# Reading a Nanobody Interface, One Substitution at a Time

The target is a RidA family protein from Actinomycetes.

Target sequence: MTITIETTPVDETGRLVHAEDATAQLCLAFARLESALAARGLGASAITGLLVRTCTPADPSDLADLVEEWLDGAPVPVDLVGVAHLALPGMLVELSAQVPFTHSDPDPKDRP

Starting nanobody: EVQLVESGGGLVQAGGSLRLSCVASGIDISTRNLAWYRQPPGNERDWVATILRRKPYPADSVKGRFTVSRDNAKNTLYLQMNSLEPEDTATYYCWDFNEGIWGQGTLVTVSS

Backbone model:
């Protein structure tokens, strides 16, 4: 059983930062993912699947390179998927990381 | 207590070069995702470049002109700025994504 950790390029107040800059947004989303993983005692190697949603027409190779660098050789399956838009105006990236559910976690009720 | 202190700013003519320093205390920068930001007069802070693990990721506007590096022995992040333009005038800040803290900034003024 896995759970999904989703991170977006928002600051500590929930506000989008780096509007219209996909590289900066991805850097922030990864930093937030690191913090969320660390809070659970996990690192990137615990991720069983990583989905990167993007809505930028810019060259996706820079995003793919940044994902590769962040993983630093961790054998994580990655999907980079184009979407029409994300939750906030100017938001260009969103991360979804699947990680193992541990017995100490609260029972994760899937939406009925 | 985590502190970041920027220095090395000053007045420089267009086409010139300048190296900024960010000295960290309270963290080991070798394990951190760090970035440079800048705030032009009267504008919002803009991302300049991130160093993720070992690889720098510059913003498009400075790619090829600015280089981020770190000296782990001095616990210092550097920004080497070449081919400076008046549009590069700003207060430059160091940022640690994991702690969510800013330095106090160092002013760079590029005259035409």
């Amino acid at each position: 059983m896995t759970i999904t950790i989703e991170t977006t390029p928002v600051d500590e107040t929930g506000r989008l930062v780096h509007a219209e800059d996909a590289t900066a947004q991805l850097c922030l989303a990864f930093a937030r993912l690191e913090s969320a993983l660390a809070a659970r005692g996990l690192g990137a190697s615990a991720i069983t699947g990583l989905l990167v949603r993007t809505c930028t027409p810019a060259d996706p190779s820079d995003l793919a390179d940044l994902v590769e660098e962040w993983l630093d050789g961790a054998p994580v399956p990655v999907d980079l998927v184009g979407v029409a838009h994300l939750a906030l105006p100017g938001m260009l990236v969103e991360l979804s990381a699947q990680v193992p559910f541990t017995h100490s976690d609260p029972d994760p009720k899937d939406r009925p | 207590e985590v502190q970041l202190v920027e220095s090395g700013g000053g007045l420089v003519q267009a086409g010139g070069s300048l190296r900024l320093s960010c000295v960290a205390s309270g963290i080991d920068i070798s394990t951190r995702n760090l970035a440079w930001y800048r705030q032009p007069p009267g504008n919002e802070r803009d991302w300049v470049a991130t160093i993720l693990r070992r690889k720098p990721y510059p913003a498009d506007s400075v790619k090829g002109r600015f280089t981020v590096s770190r000296d782990n022995a001095k616990n210092t992040l550097y920004l080497q700025m070449n081919s400076l333009e008046p549009e590069d005038t700003a207060t430059y800040y160091c940022w640690d994504f994991n702690e969510g803290i800013w330095g106090q900034g160092t002013l760079v003024t590029v005259s035409s």

Every structure and every change in binding described here is a computer model's prediction; none has been measured in an experiment.

## 1. Phenylalanine 97 to isoleucine

Problem: Phe97 of the binder lies in CDR3 (binder residues are counted straight along the chain). What happens if isoleucine, also hydrophobic but without a ring, replaces it?

Solution: The substitution is predicted to impair binding. In the baseline, Phe97 packs against Leu28 and Ala31 on a target helix. With Ile97 the model finds no trustworthy placement, so no new contacts can be read. A likely reason is that isoleucine lacks the flat aromatic surface that covers these residues. The baseline keeps Phe97.

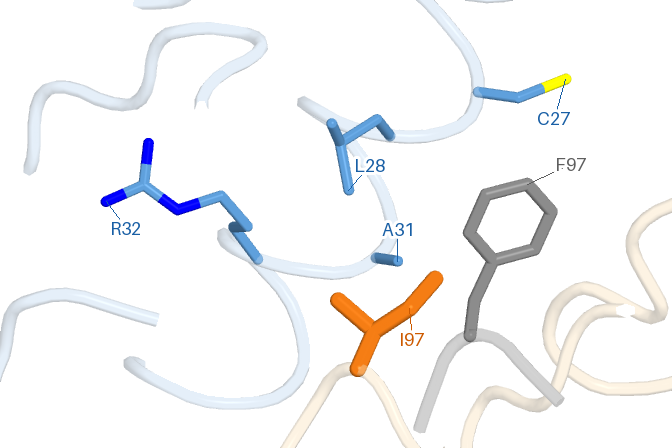
Phenylalanine 97 to isoleucine, with the old side chain in gray, the new one in orange and target residues Cys27, Leu28, Ala31 and Arg32 in blue. Here and below, any dashes link polar atoms that lie close in one sampled model; a bond that most other predictions lack is treated as absent in the text.

## 2. Glycine 100 to glutamate

Problem: Gly100, also in CDR3, has no side chain. Does it help to give it a long, negatively charged one?

Solution: The modelled interaction is essentially unchanged. Gly100 makes no lasting contact with the target, whereas Glu100 hydrogen-bonds to target Ser35. Elsewhere, though, Tyr37 no longer packs on His18, Trp47 loses Thr23, and Arg53 loses its salt bridge with Glu34. The new bond may simply be offset by these losses. The baseline stays as it is.

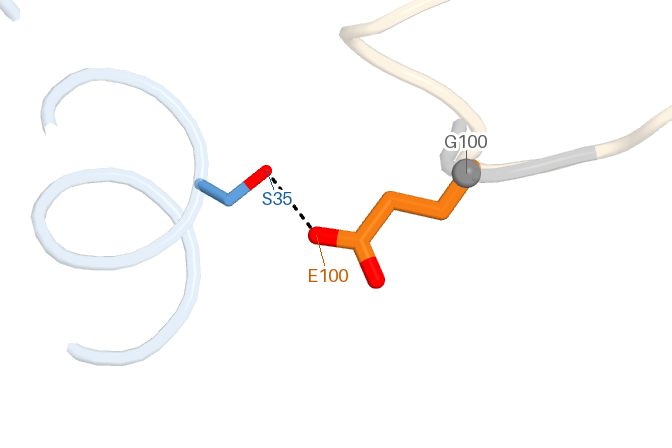
Glycine 100 to glutamate, with the old binder laid onto the new pose and target residue Ser35 shown.

## 3. Arginine 53 to glycine

Problem: Arg53 sits in CDR2 and carries a positive charge. Can the binder do without this side chain?

Solution: By the score, the variant is far inferior. Arg53 forms a salt bridge with target Glu34, packs on Glu69 and hydrogen-bonds to the backbone of Trp70. Glycine can supply none of these side-chain contacts, and the model no longer places the complex with confidence. Losing a positive charge opposite acidic residues is the probable cause. Arg53 remains.

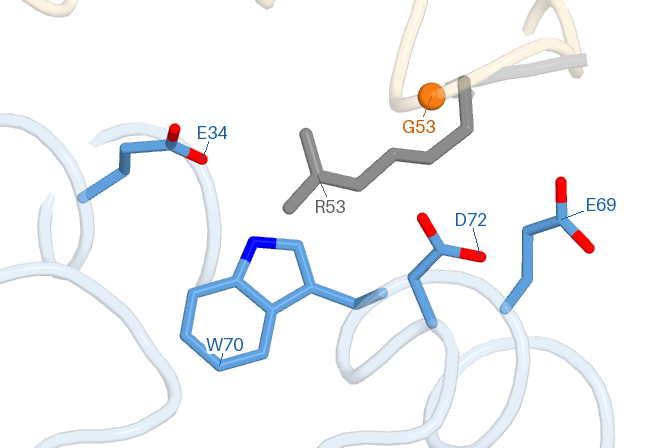
Arginine 53 to glycine, with target residues Glu34, Glu69, Trp70 and Asp72.

## 4. Asparagine 98 to histidine

Problem: Asn98 is next to Phe97 in CDR3. What does a larger, ring-bearing but still polar side chain do here?

Solution: This substitution is predicted to improve binding. Asn98 only grazes Glu34 and Ser35, while His98 packs on target Ala38. The gain comes despite losses elsewhere: Tyr37 no longer packs on His18, and Arg53 gives up both its salt bridge with Glu34 and its bond to the Trp70 backbone. The bigger ring probably offers more surface to cover the alanine. His98 joins the baseline.

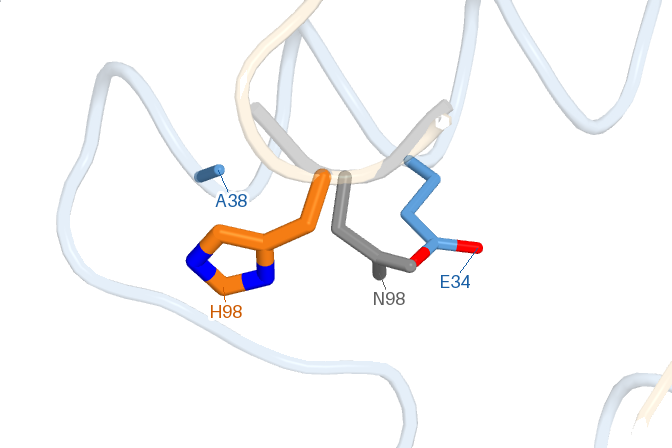
Asparagine 98 to histidine, with the old binder laid onto the new pose and target residues Glu34 and Ala38 shown.

## 5. Phenylalanine 97 to aspartate

Problem: Position 97 comes up again, now in the baseline with His98. How does it take a small, negatively charged side chain?

Solution: Binding is predicted to weaken greatly. Phe97 now packs on Phe30, Ala31 and Glu34 of the target, and its backbone hydrogen-bonds to Ser35. No reliable pose emerges with Asp97. A charged group is likely a poor match for the hydrophobic Phe30 and Ala31, and it would also sit near the acidic Glu34. The baseline retains Phe97.

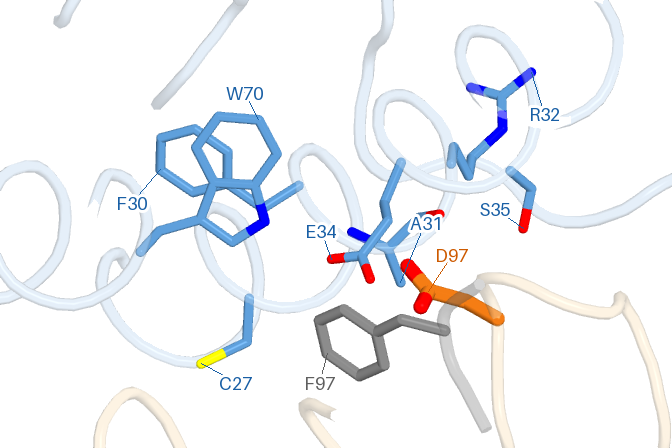
Phenylalanine 97 to aspartate, laid onto the earlier design's pose, with target residues Cys27, Phe30, Ala31, Arg32, Glu34, Ser35 and Trp70.

## 6. Lysine 55 to histidine

Problem: Lys55 is a long, positively charged CDR2 residue. Is histidine, shorter and mostly uncharged at neutral pH, an adequate stand-in?

Solution: The modelled interaction gets much weaker. Lys55 forms a salt bridge with target Asp65 and packs on Glu69, but the variant yields no dependable arrangement in which to look for replacements. Reduced positive charge beside two acidic residues is a reasonable explanation. Lys55 is kept.

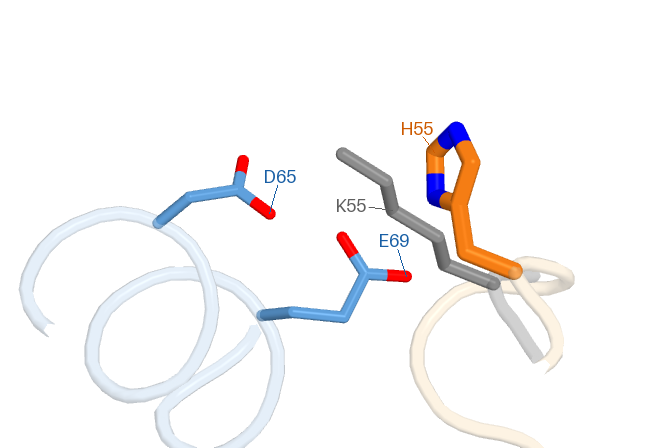
Lysine 55 to histidine, laid onto the earlier design's pose, with target residues Asp65 and Glu69.

## 7. Threonine 50 to aspartate

Problem: Thr50 opens the CDR2 region. What if a side chain of similar size, but negatively charged, takes its place?

Solution: The variant is inferior by the score. Thr50 packs on target Cys27; Asp50 instead hydrogen-bonds to His18, and the whole pose shifts. Trp47 gains packing on Val17 and Leu52 on Cys27, while Leu52 loses Leu66 and binder Glu44 loses its salt bridge with Arg15. Placing a charge where threonine met Cys27 may be what upsets the fit. The baseline does not change.

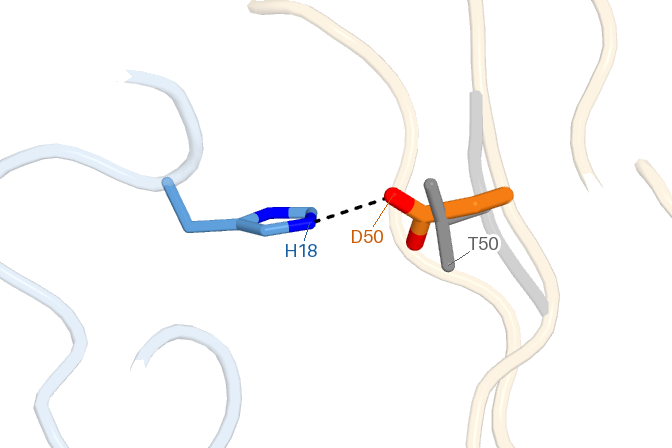
Threonine 50 to aspartate, with the old binder laid onto the new pose and target residue His18 shown.

## 8. Arginine 54 to tyrosine

Problem: Arg54 is the second of two neighbouring arginines in CDR2. Can a large aromatic side chain replace it?

Solution: The substitution is predicted to impair binding severely. Arg54 forms a salt bridge with target Asp72, and its backbone hydrogen-bonds to Glu69. With Tyr54, the model cannot settle on a convincing pose. Tyrosine has no positive charge to pair with the aspartate, which probably matters here. Arg54 stays.

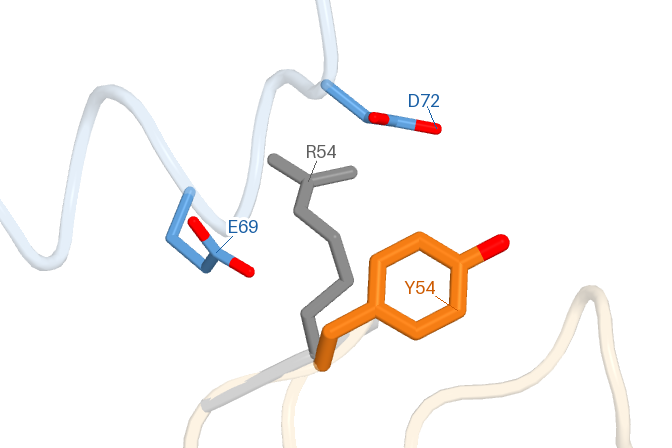
Arginine 54 to tyrosine, laid onto the earlier design's pose, with target residues Glu69 and Asp72.

## 9. Histidine 98 to phenylalanine

Problem: The baseline has a histidine at 98. Would a purely hydrophobic ring serve as well?

Solution: It is predicted to weaken binding. His98 packs on target Ala38, but Phe98 holds no lasting contact. Size and aromaticity alone therefore do not seem to be enough at this position; histidine's polarity may help, though the contacts do not show how. His98 remains in the baseline.

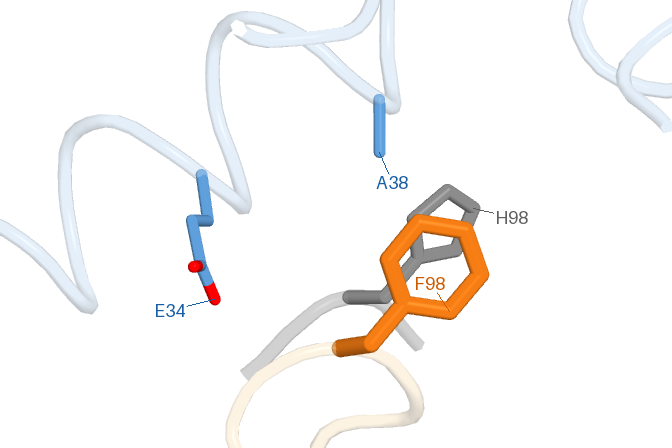
Histidine 98 to phenylalanine, with target residues Glu34 and Ala38.

## 10. Glutamate 99 to tyrosine

Problem: Glu99 follows His98 in CDR3. What is the effect of exchanging its negative charge for an aromatic ring?

Solution: The modelled interaction gets stronger. Yet neither Glu99 nor Tyr99 keeps a stable contact with the target, so the contacts do not explain the gain. Tyr99 is carried forward, with the reason left open.

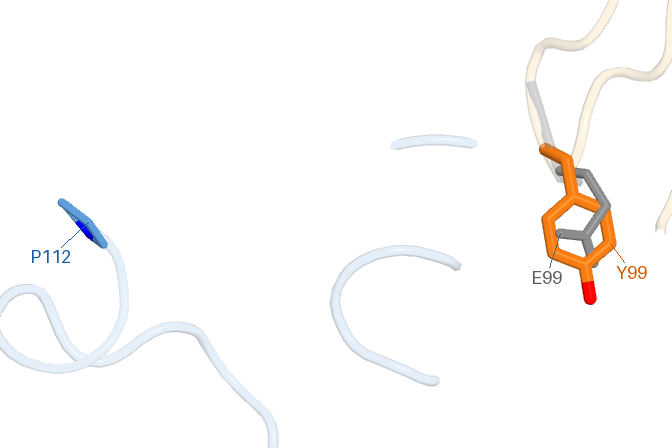
Glutamate 99 to tyrosine, with target residue Pro112.

## 11. Proline 56 to leucine

Problem: Pro56 is a rigid residue in CDR2. Does a flexible hydrophobic side chain make a difference?

Solution: Predicted binding hardly moves. Neither Pro56 nor Leu56 has a lasting contact with the target, which fits the flat result. The baseline keeps Pro56.

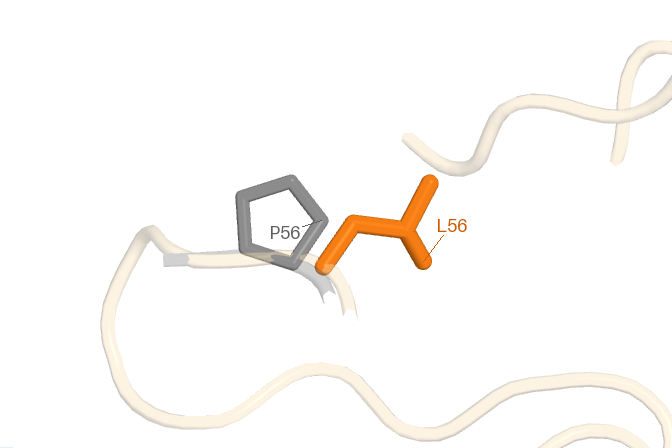
Proline 56 to leucine, where no target residue is close enough to be drawn.

## 12. Proline 58 to tyrosine

Problem: Two places along, Pro58 is also in CDR2. What follows from putting a large aromatic residue there?

Solution: The variant is superior by the score. Neither side chain at 58 reaches the target steadily. The one recorded gain is in CDR3, where the backbone of Phe97 now hydrogen-bonds to the backbone of target Ser35. Whether Tyr58 brings this about is unclear. The baseline now includes Tyr58 along with His98 and Tyr99.

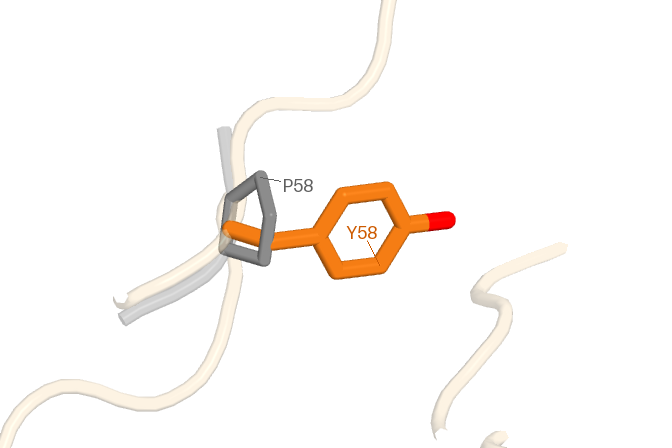
Proline 58 to tyrosine, where no target residue is close enough to be drawn.

## 13. Asparagine 33 to isoleucine

Problem: Asn33 is a polar residue in CDR1. Can a hydrophobic one take over?

Solution: Binding is predicted to weaken. Asn33 hydrogen-bonds to target Glu34 and packs on it, whereas Ile33 packs on Cys27 and Ala31. The pose shifts too: Tyr37 gains a hydrogen bond to His18, Trp47 packs on Asp21 and Arg53 on Glu69, but Arg53 loses its salt bridge with Asp72, and Phe97 loses Phe30 and Glu34. Isoleucine cannot hydrogen-bond to Glu34 through its side chain, a likely part of the cost. Asn33 is retained.

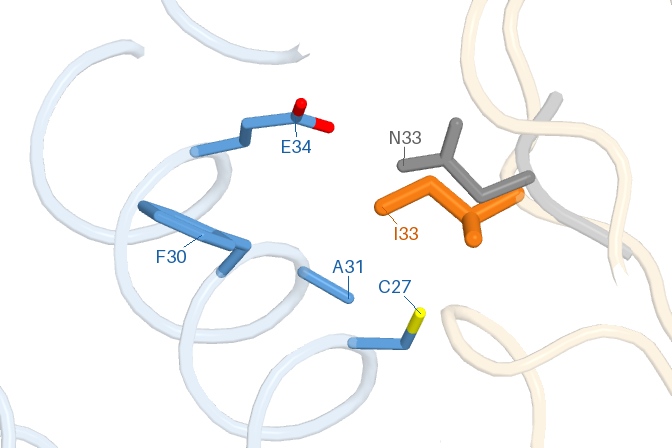
Asparagine 33 to isoleucine, with the old binder laid onto the new pose and target residues Cys27, Phe30, Ala31 and Glu34 shown.

## 14. Phenylalanine 97 to tyrosine

Problem: Tyrosine keeps the ring of Phe97 and adds a hydroxyl group. Is so small a change tolerated?

Solution: By the score, the variant is far inferior. Phe97 packs on Phe30, Ala31 and Glu34, and its backbone hydrogen-bonds to Ser35. Tyr97 packs on Cys27 and Ala31 instead and loses those bonds, while His98 comes away from Ala38. The added polar group probably fits poorly in this largely hydrophobic spot. Phe97 stays.

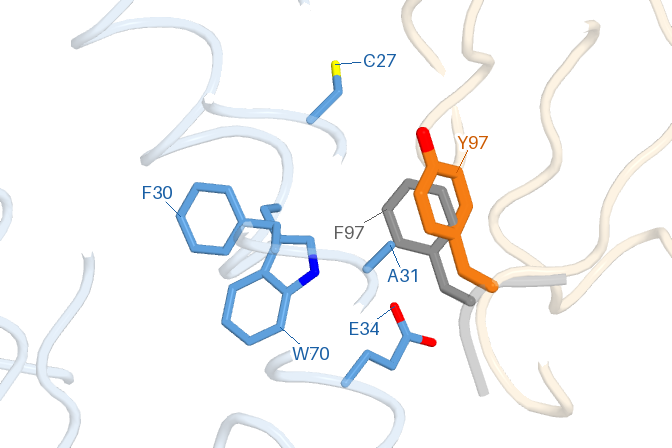
Phenylalanine 97 to tyrosine, with target residues Cys27, Phe30, Ala31, Glu34 and Trp70.

## 15. Tyrosine 99 to aspartate

Problem: Tyr99 is now part of the baseline. Does bringing back a negative charge, on a shorter side chain, undo its benefit?

Solution: Predicted strength is about level. Tyr99 only brushes Ser35 and Pro112, and Asp99 only brushes Ser35, while Lys55 gains packing on Asp65. With so little contact at 99 either way, a small effect is plausible. It also suggests that losing a negative charge does not by itself account for the earlier gain with tyrosine. Tyr99 is kept.

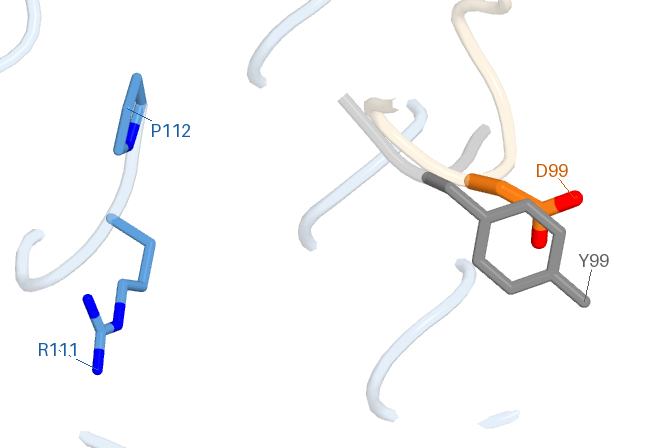
Tyrosine 99 to aspartate, with target residues Arg111 and Pro112.

## 16. Arginine 54 to tyrosine, on the newer baseline

Problem: This substitution has been seen before, but the baseline now has Tyr99 and Tyr58 as well. Does the new setting alter the result?

Solution: Again, binding is predicted to be much impaired. Arg54 now forms its salt bridge with Glu69, packing on that residue and hydrogen-bonding to it through its backbone. Tyr54 once more leaves the model without a credible pose. The acidic partner differs, but the inference holds: tyrosine lacks the positive charge. Arg54 remains.

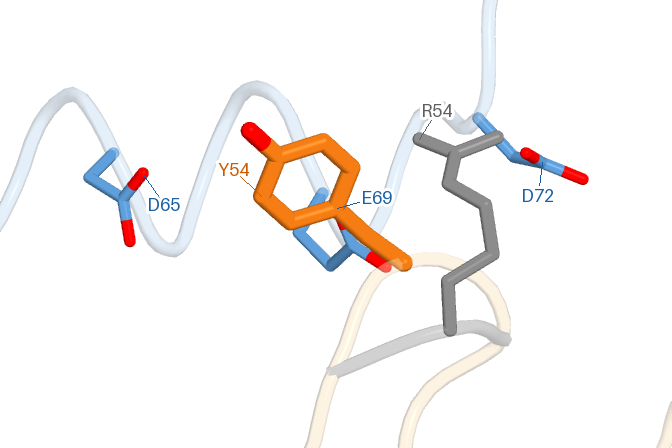
Arginine 54 to tyrosine on the newer baseline, laid onto the earlier design's pose, with target residues Asp65, Glu69 and Asp72.

## 17. Threonine 50 to leucine

Problem: Aspartate at 50 brought in a charge. What about leucine, which is uncharged but bulkier than threonine?

Solution: The modelled interaction becomes far weaker. Thr50 packs on target Cys27, and with Leu50 no trustworthy pose is found. The extra bulk may not fit in the space that threonine fills. Thr50 is kept.

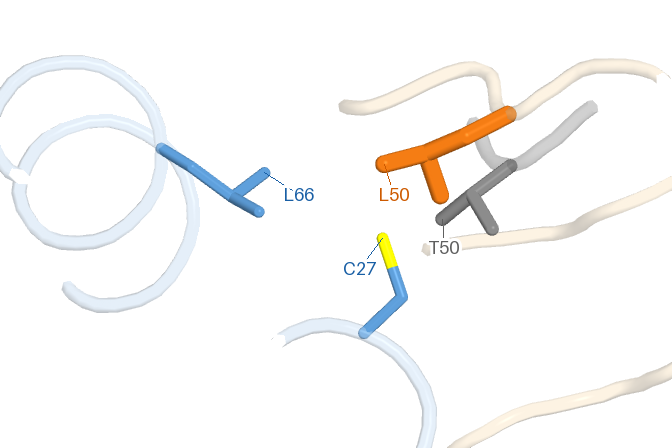
Threonine 50 to leucine, with target residues Cys27 and Leu66.

## The design that remains

The best design is the baseline with histidine 98, tyrosine 99 and tyrosine 58. It is predicted to bind far better than the starting nanobody, though the model is only moderately confident in its interface.

Final design: EVQLVESGGGLVQAGGSLRLSCVASGIDISTRNLAWYRQPPGNERDWVATILRRKPYYADSVKGRFTVSRDNAKNTLYLQMNSLEPEDTATYYCWDFHYGIWGQGTLVTVSS

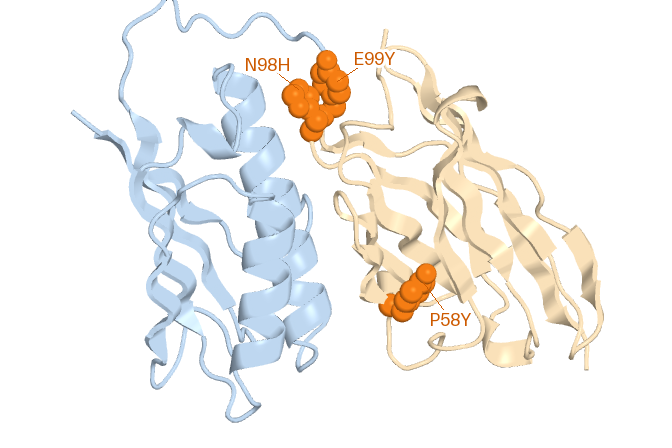
The whole final complex, with the target in pale blue, the binder in pale orange and the side chains that differ from the start as orange spheres.

## What this target wants from a binder

The predictions favor a hydrophobic, aromatic centre with positive charge beside it. At 97 in CDR3, phenylalanine covers Phe30 and Ala31 on the target; isoleucine, aspartate and tyrosine all do worse, so both the ring and its lack of polar groups seem to count. Next to it, histidine at 98 is favored over both asparagine and phenylalanine, and it packs on Ala38.

In CDR2, the target's acidic residues Asp65, Glu69 and Asp72 favor long, positively charged side chains. Arginine at 53 and 54 and lysine at 55 are best left alone, although only one replacement has been tried at each. Threonine at 50 suits the space by Cys27; a charge or extra bulk there is best avoided. In CDR1, asparagine at 33 is favored for its hydrogen bond to Glu34, and isoleucine is a poor substitute.

Positions with little or no direct contact are harder to read. Tyrosine at 58 and at 99 is predicted to help for reasons the contacts do not settle, and aspartate at 99 scores about as well as tyrosine. Leucine at 56 and glutamate at 100 change little, so neither offers a clear gain.